Designing a minibinder against an HTH merR-type domain-containing protein

The target comes from an HTH merR-type domain-containing protein of Streptosporangiaceae: MRNVTDANGVRRWGVGELARATGLTVRALHHYDQIGLLTPRERTPSGHRRYTEHDLRRLYRIRALTALGLSLDEISSVLADQSDDLTALHTLLTTQLRGLNE

The starting binder is an 84-residue miniprotein: MSKEERIERLLKFLSELPKYGILEEFADDYYLVADNFSKVNIPKERKKELLKKVLNIAKELKKKFDSEKVNEKIKKIKELIKKV

Co-folded model of the target and the binder:
């Protein structure tokens, strides 16, 4: 696994490095790629997966939505609109909070 | 889903954020959850317990991102605990 910084000093992760940093398995990250939920934006010249900071932020959103109880299919639908803001996540959080009073 | 199950999911959600070095942009979420816990129809002592759990998790975020926004939300959560 290679931990590389591009020519501009921007941080990148290999699949093993991302798994270690996030507490996920490599198998889980491959699964996310297979179903299109998290596809690494880059590849190394050797063809290995190369995750960017944008990929890491998307992974954080996936993990947070999983903690709220959404299935991977539901998460894929929520994140499919390509929005970069956190409004959808905050809205889902608010919905869960309203459920406390019913 | 029971009220206690929703509480557990909300606590788990907040606890995951510091693990990823997630940014101060979620600082509002810690207060939002605490504010809602303070308003839930449950015993006062259970409310204080939940608010203290949120406070402890927010302090973990502070360890990773010591920012004025995070510190402000921690202070607001402490004020909620006093009012319960």
């Amino acid at each position: 696994m290679r931990n590389v910084t591009d020519a501009n000093g921007v941080r990148r992760w290999g699949v093993g490095e991302l798994a270690r940093a996030t507490g996920l398995t490599v198998r889980a990250l491959h699964h996310y790629d297979q179903i299109g939920l998290l596809t690494p934006r880059e590849r190394t010249p050797s063809g290995h997966r190369r995750y960017t900071e944008h990929d890491l932020r998307r992974l954080y959103r996936i993990r947070a939505l999983t903690a709220l109880g959404l299935s991977l299919d539901e998460i894929s639908s929520v994140l499919a609109d390509q929005s970069d803001d956190l409004t959808a996540l905050h809205t889902l959080l608010t919905t869960q909070l309203r459920g406390l009073n019913e | 889903m029971s009220k206690e199950e929703r509480i557990e999911r909300l606590l788990k959600f907040l606890s995951e954020l510091p693990k990823y070095g997630i940014l101060e942009e979620f600082a509002d979420d810690y207060y939002l959850v605490a504010d809602n816990f303070s308003k839930v129809n449950i015993p006062k002592e259970r409310k204080k317990e939940l608010l203290k759990k949120v406070l402890n998790i927010a302090k973990e975020l502070k360890k990773k991102f010591d920012s004025e926004k995070v510190n402000e939300k921690i202070k607001k959560i402490k004020e909620l605990i006093k009012k319960v």

The site is mostly helical and draws on two stretches of the target. One includes Tyr60, Arg63, Ala64, Ala67 and Leu68. The other presents a row of leucines (Leu86, Leu89, Leu93, Leu97 and Leu100), with His90 and Gln96 alongside. The binder meets this surface with its first two helices.

All structures and binding effects described here are predicted rather than measured. Each step mutates the current lead, meaning the best design so far, and is compared with it.

Binder Lys3 only grazes target Leu100, and Leu17, also in helix 1, has no stable contact with the target. What do K3M and L17R do together?

Result: Predicted affinity is far lower, and the binder cannot be placed reliably. Arginine may disrupt packing within the binder, but the two mutations cannot be judged separately.

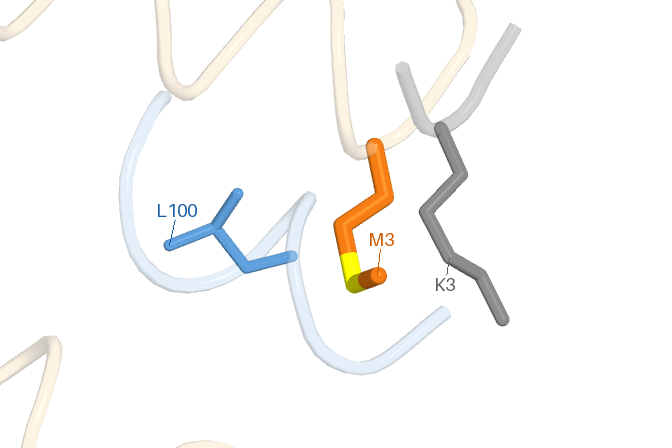
K3M is shown near target Leu100, with the old side chain gray, the new one orange and the target blue. Only one of the repeated predictions is pictured each time, with dashes for its possible hydrogen bonds; the text counts only contacts that most of the models share.

Binder Asp29, in helix 2, hydrogen-bonds to target His90 and rests against Leu93. What happens when D29L makes it nonpolar?

Result: Predicted affinity is about the same, so the starting design stays. Leu29 packs against both target residues, and the added nonpolar contact may roughly repay the lost hydrogen bond.

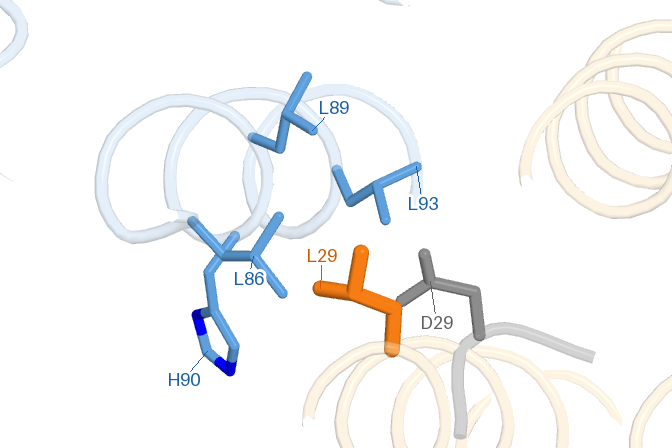
D29L is shown with target Leu86, Leu89, His90 and Leu93.

In binder helix 1, Leu10 touches target Leu97 and Leu100, while Tyr20 touches target Tyr60 and Arg63. How does the pair L10I and Y20M fare?

Result: The variant is predicted to bind more tightly and becomes the current lead. Ile10 meets target Gln96 and Leu100, Met20 meets target Tyr60 and Arg61, and binder Glu16 gains packing against target Arg63 and Ala64. The helix may sit more snugly, though neither mutation can be credited alone.

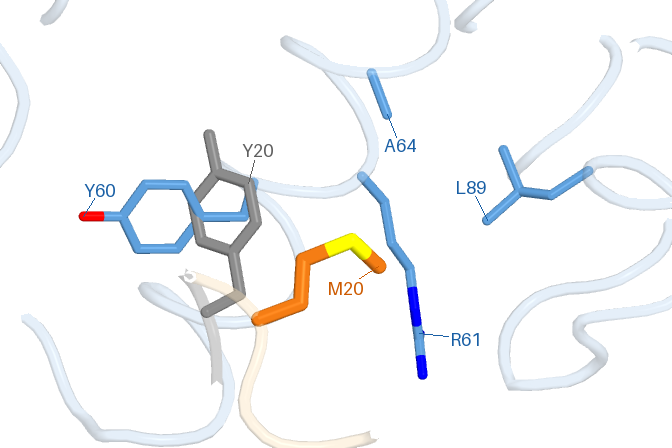
Y20M is shown with target Tyr60, Arg61, Ala64 and Leu89, the old binder overlaid on the new pose.

Binder Lys3 still just brushes target Leu100. What does K3P do?

Result: Computed binding is essentially unchanged, and the mutation is dropped. Pro3 keeps the same glancing contact. Proline is probably tolerated because the first turn of a helix does not need the backbone NH it lacks.

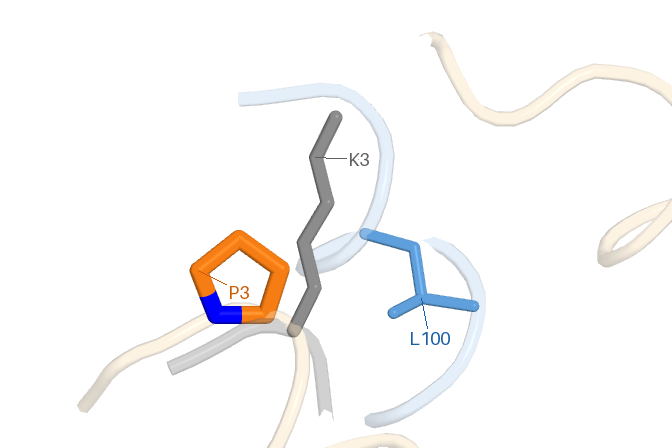
K3P is shown beside target Leu100.

Binder Glu16, in helix 1, forms a salt bridge with target Arg63 and packs against it and Ala64. What follows from reversing the charge with E16K?

Result: The mutation is computed to be unfavorable and is discarded. Lys16 touches target Arg63 and Ala67, replacing the salt bridge with neighboring positive charges that probably repel.

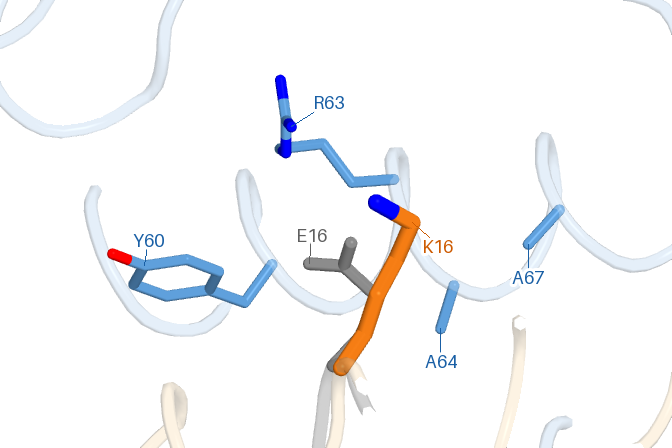
E16K is shown with target Tyr60, Arg63, Ala64 and Ala67.

What if the same Glu16, paired with target Arg63, becomes aromatic through E16F?

Result: This is predicted to stabilize the complex, and it enters the current lead. Phe16 lies against target Tyr60, Arg63 and Ala64. A ring can pack against both tyrosine and the flat end of arginine, which plausibly outweighs the lost salt bridge.

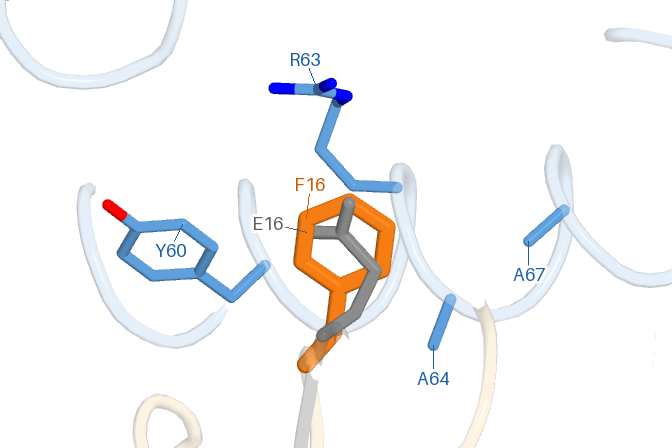
E16F is shown with target Tyr60, Arg63, Ala64 and Ala67.

Binder Asp29 still hydrogen-bonds to target His90 and touches Leu93. How does D29L fare in this background?

Result: Predicted affinity is higher, and the mutation is kept. Leu29 now reaches target Leu86 as well as His90 and Leu93. Binder Ile10 also gains contact with target Leu93, and binder Leu32 with target His90. The mutations adopted since the first attempt may have shifted the interface so that leucine fits better.

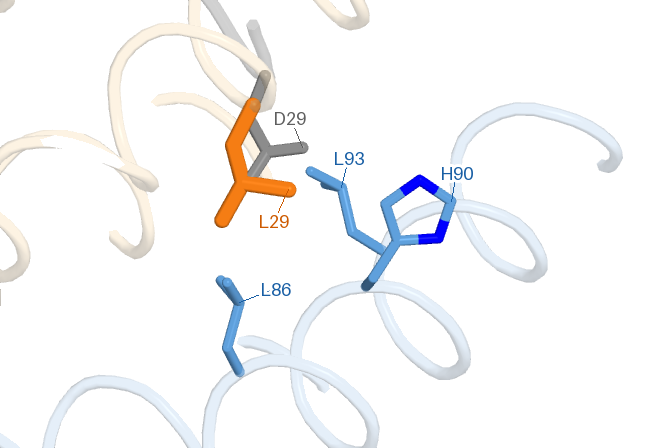
D29L is shown with target Leu86, His90 and Leu93.

In binder helix 1, Arg9 skims target Ala67, Leu68 and Gly69, while Phe13 sits among target Ala64, Leu68, Leu89 and Leu93. What comes of R9A with F13I?

Result: The variant is predicted to bind far more weakly and is set aside, with no trustworthy model of its contacts. Losing a ring that spans both stretches of the site is a plausible cause, but R9A may contribute.

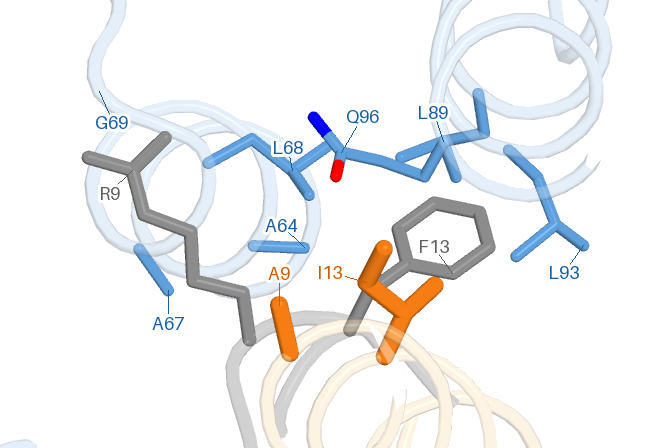
R9A and F13I are shown with target residues including Ala64, Leu68, Leu89 and Leu93.

Suppose only binder Phe13 changes, amid those same target alanine and leucine side chains. What does F13K do?

Result: It is computed to be strongly unfavorable, so Phe13 stays. The bound arrangement is uncertain, but a charged lysine would probably be costly to bury in this nonpolar patch.

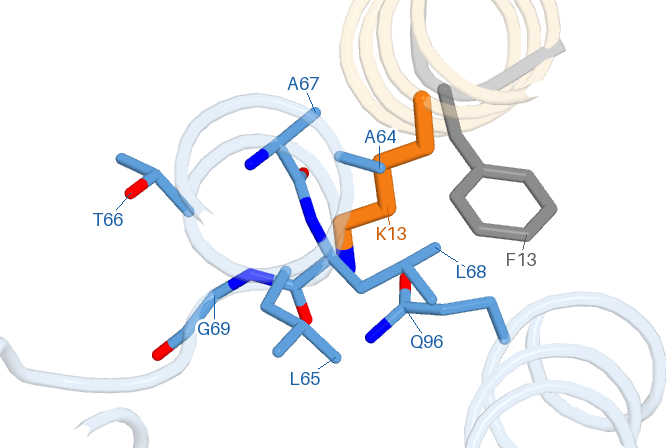
F13K is overlaid on the earlier pose, with target residues including Ala64, Ala67, Leu68 and Gln96.

Binder Phe37, in helix 2, rests on target Leu100 at one end of the site. What is the effect of F37K?

Result: Predicted affinity is much lower, and the mutation is rejected. No dependable pose emerges. The ring may both cover Leu100 and support the binder's own fold, jobs poorly suited to lysine.

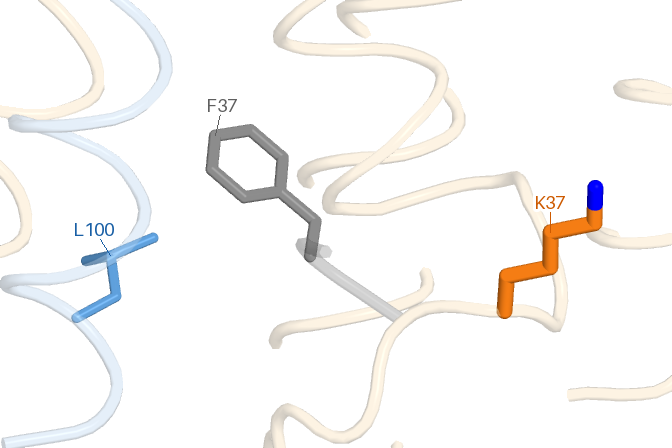
F37K is overlaid on the earlier pose beside target Leu100.

Binder Gly21, in the loop after helix 1, lightly contacts target Arg57, and binder Glu25, in helix 2, leans on target Leu86. What about G21W with E25V?

Result: The pair is predicted to destabilize the complex greatly and is not kept. Trp21 finds no consistent partner on the target, while Val25 still touches Leu86. These contacts do not explain so large a loss. The loop may need glycine's flexibility, but neither mutation is tested alone.

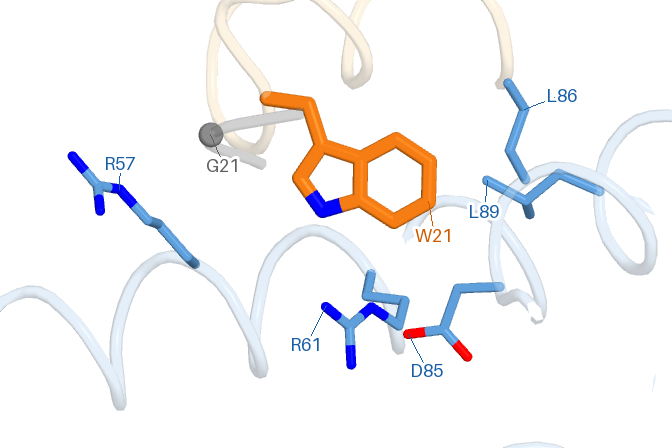
G21W is shown with target Arg57, Arg61, Asp85, Leu86 and Leu89.

What if binder Glu25, lying against target Leu86, becomes shorter and neutral through E25N?

Result: Predicted affinity hardly moves, and the current lead stands. Asn25 keeps the Leu86 contact, suggesting that the negative charge matters little here.

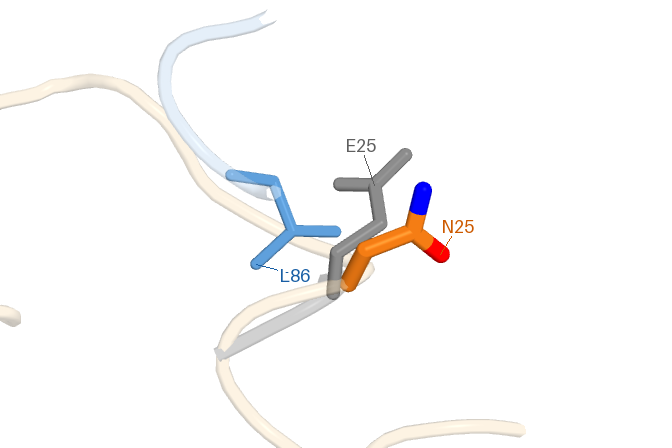
E25N is shown beside target Leu86.

Binder Lys19, near the end of helix 1, contacts target Tyr60. How does K19Y fare?

Result: The variant is predicted to bind more tightly and takes over as the current lead. Tyr19 has the same partner, and binder Lys12 no longer sits close to the like charge of target Arg63. Packing between the two rings and reduced repulsion may both help.

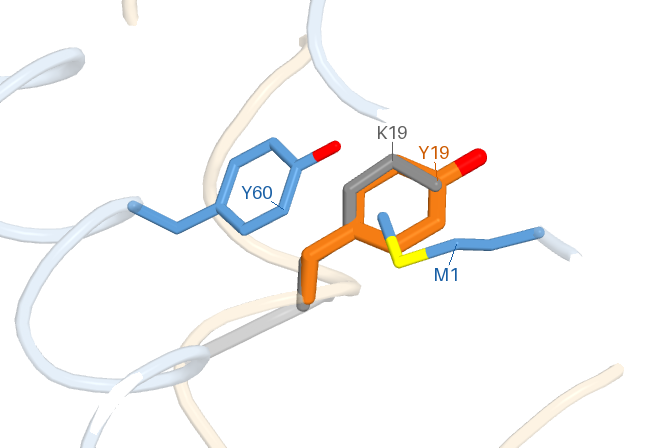
K19Y is shown with target Met1 and Tyr60.

Binder Phe26, in helix 2, lies against target Leu86 and Leu89. What does adding a hydroxyl with F26Y do?

Result: The mutation is computed to be roughly neutral and is not adopted. Tyr26 touches the same leucines, so the ring probably does the work in both cases.

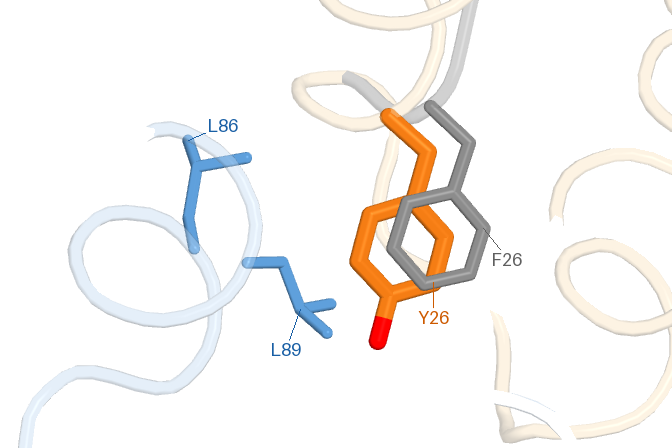
F26Y is shown with target Leu86 and Leu89.

Binder Glu25 remains against target Leu86. What happens with the small ring introduced by E25H?

Result: Predicted binding is much the same, and Glu25 stays. His25 only grazes Leu86, which suggests that close packing from this position contributes little.

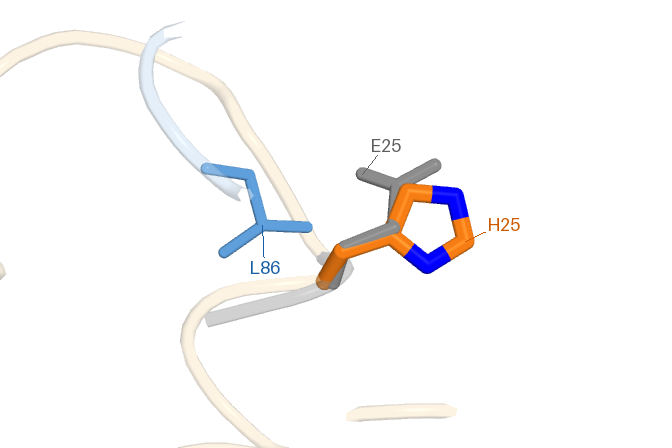
E25H is shown beside target Leu86.

Binder Val33, in helix 2, touches target Leu93 and Leu97. What follows from trimming it with V33A?

Result: There is little change in predicted affinity, and valine is retained. Ala33 keeps only a faint contact with Leu97. Alanine's preference for helices may offset the lost packing.

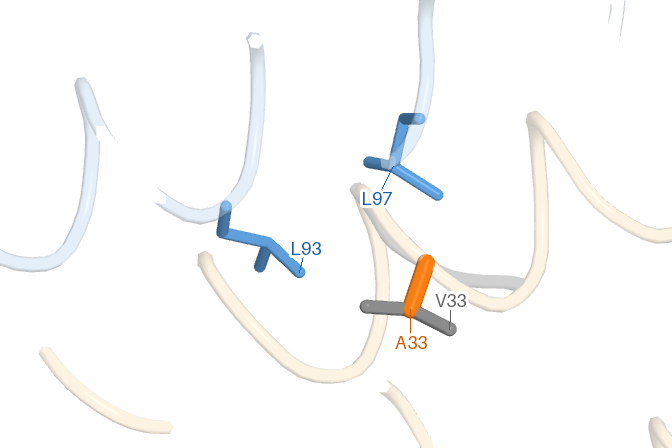
V33A is shown with target Leu93 and Leu97.

Binder Phe16 packs against target Tyr60, Arg63 and Ala64. How does F16M, which brings a flexible nonpolar chain, compare?

Result: The variant is predicted to bind more weakly, so Phe16 remains. Met16 reaches the same residues, so the partners alone do not explain the difference. A flat, rigid ring probably fits them better.

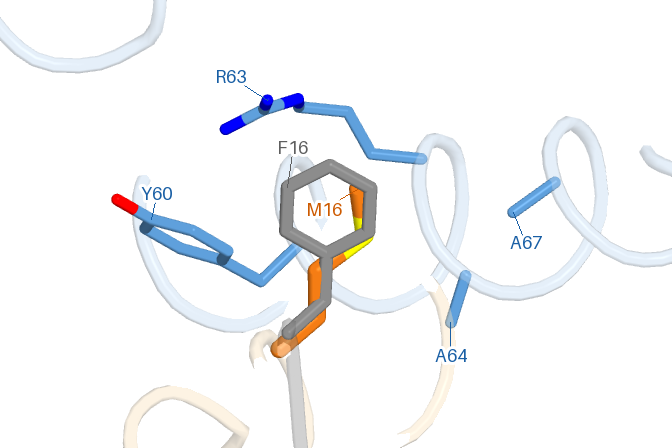
F16M is shown with target Tyr60, Arg63, Ala64 and Ala67.

Binder Phe37 still covers target Leu100. What does F37K do now that the binder carries Tyr19?

Result: Again it is predicted to destabilize the complex severely, and it is discarded. With no reliable pose the cause remains an inference, but both attempts point to a need for nonpolar bulk here.

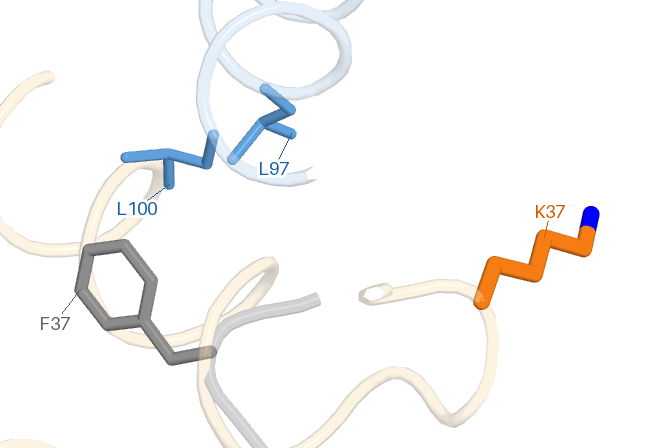
F37K is overlaid on the earlier pose with target Leu97 and Leu100.

The best design overall carries L10I, E16F, K19Y, Y20M and D29L. Its interface is modelled with confidence, and its predicted affinity is far higher than that of the starting binder.

Its sequence is: MSKEERIERILKFLSFLPYMGILEEFADLYYLVADNFSKVNIPKERKKELLKKVLNIAKELKKKFDSEKVNEKIKKIKELIKKV

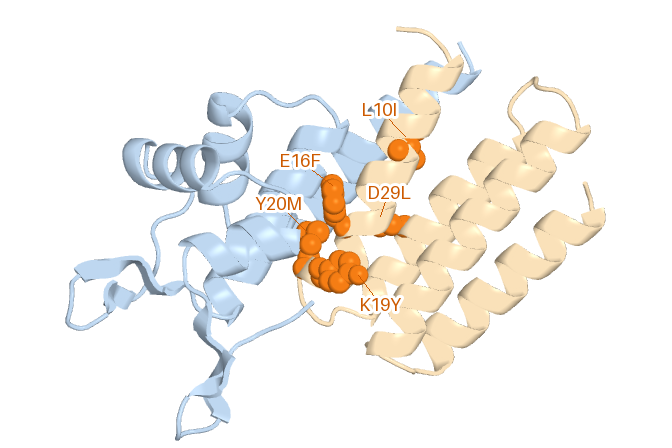
The final complex is shown with the target pale blue, the binder pale orange and the side chains that differ from the start as orange spheres.

What, then, does this target want from a binder? The predictions favor a broad nonpolar face along its leucines. Binder Phe13 bridges the two stretches of the site, and binder Phe37 covers target Leu100. Binder Ile10, an aromatic ring at position 26 and Leu29 fill out that face, although Leu29 helps only once other mutations are present. Around target Tyr60 and Arg63, the predictions favor aromatic side chains at binder positions 16 and 19, next to Met20, whose benefit is seen only together with Ile10. At the other end, binder Arg6 keeps a hydrogen bond to target Gln96.

Binder positions 3, 25 and 33 tolerate the single mutations tried. The predictions argue against lysine at binder positions 13, 16 and 37, and against trading the ring at 16 for methionine. They also advise caution with a charge at 17 or bulk at 21, though that evidence comes only from paired mutations.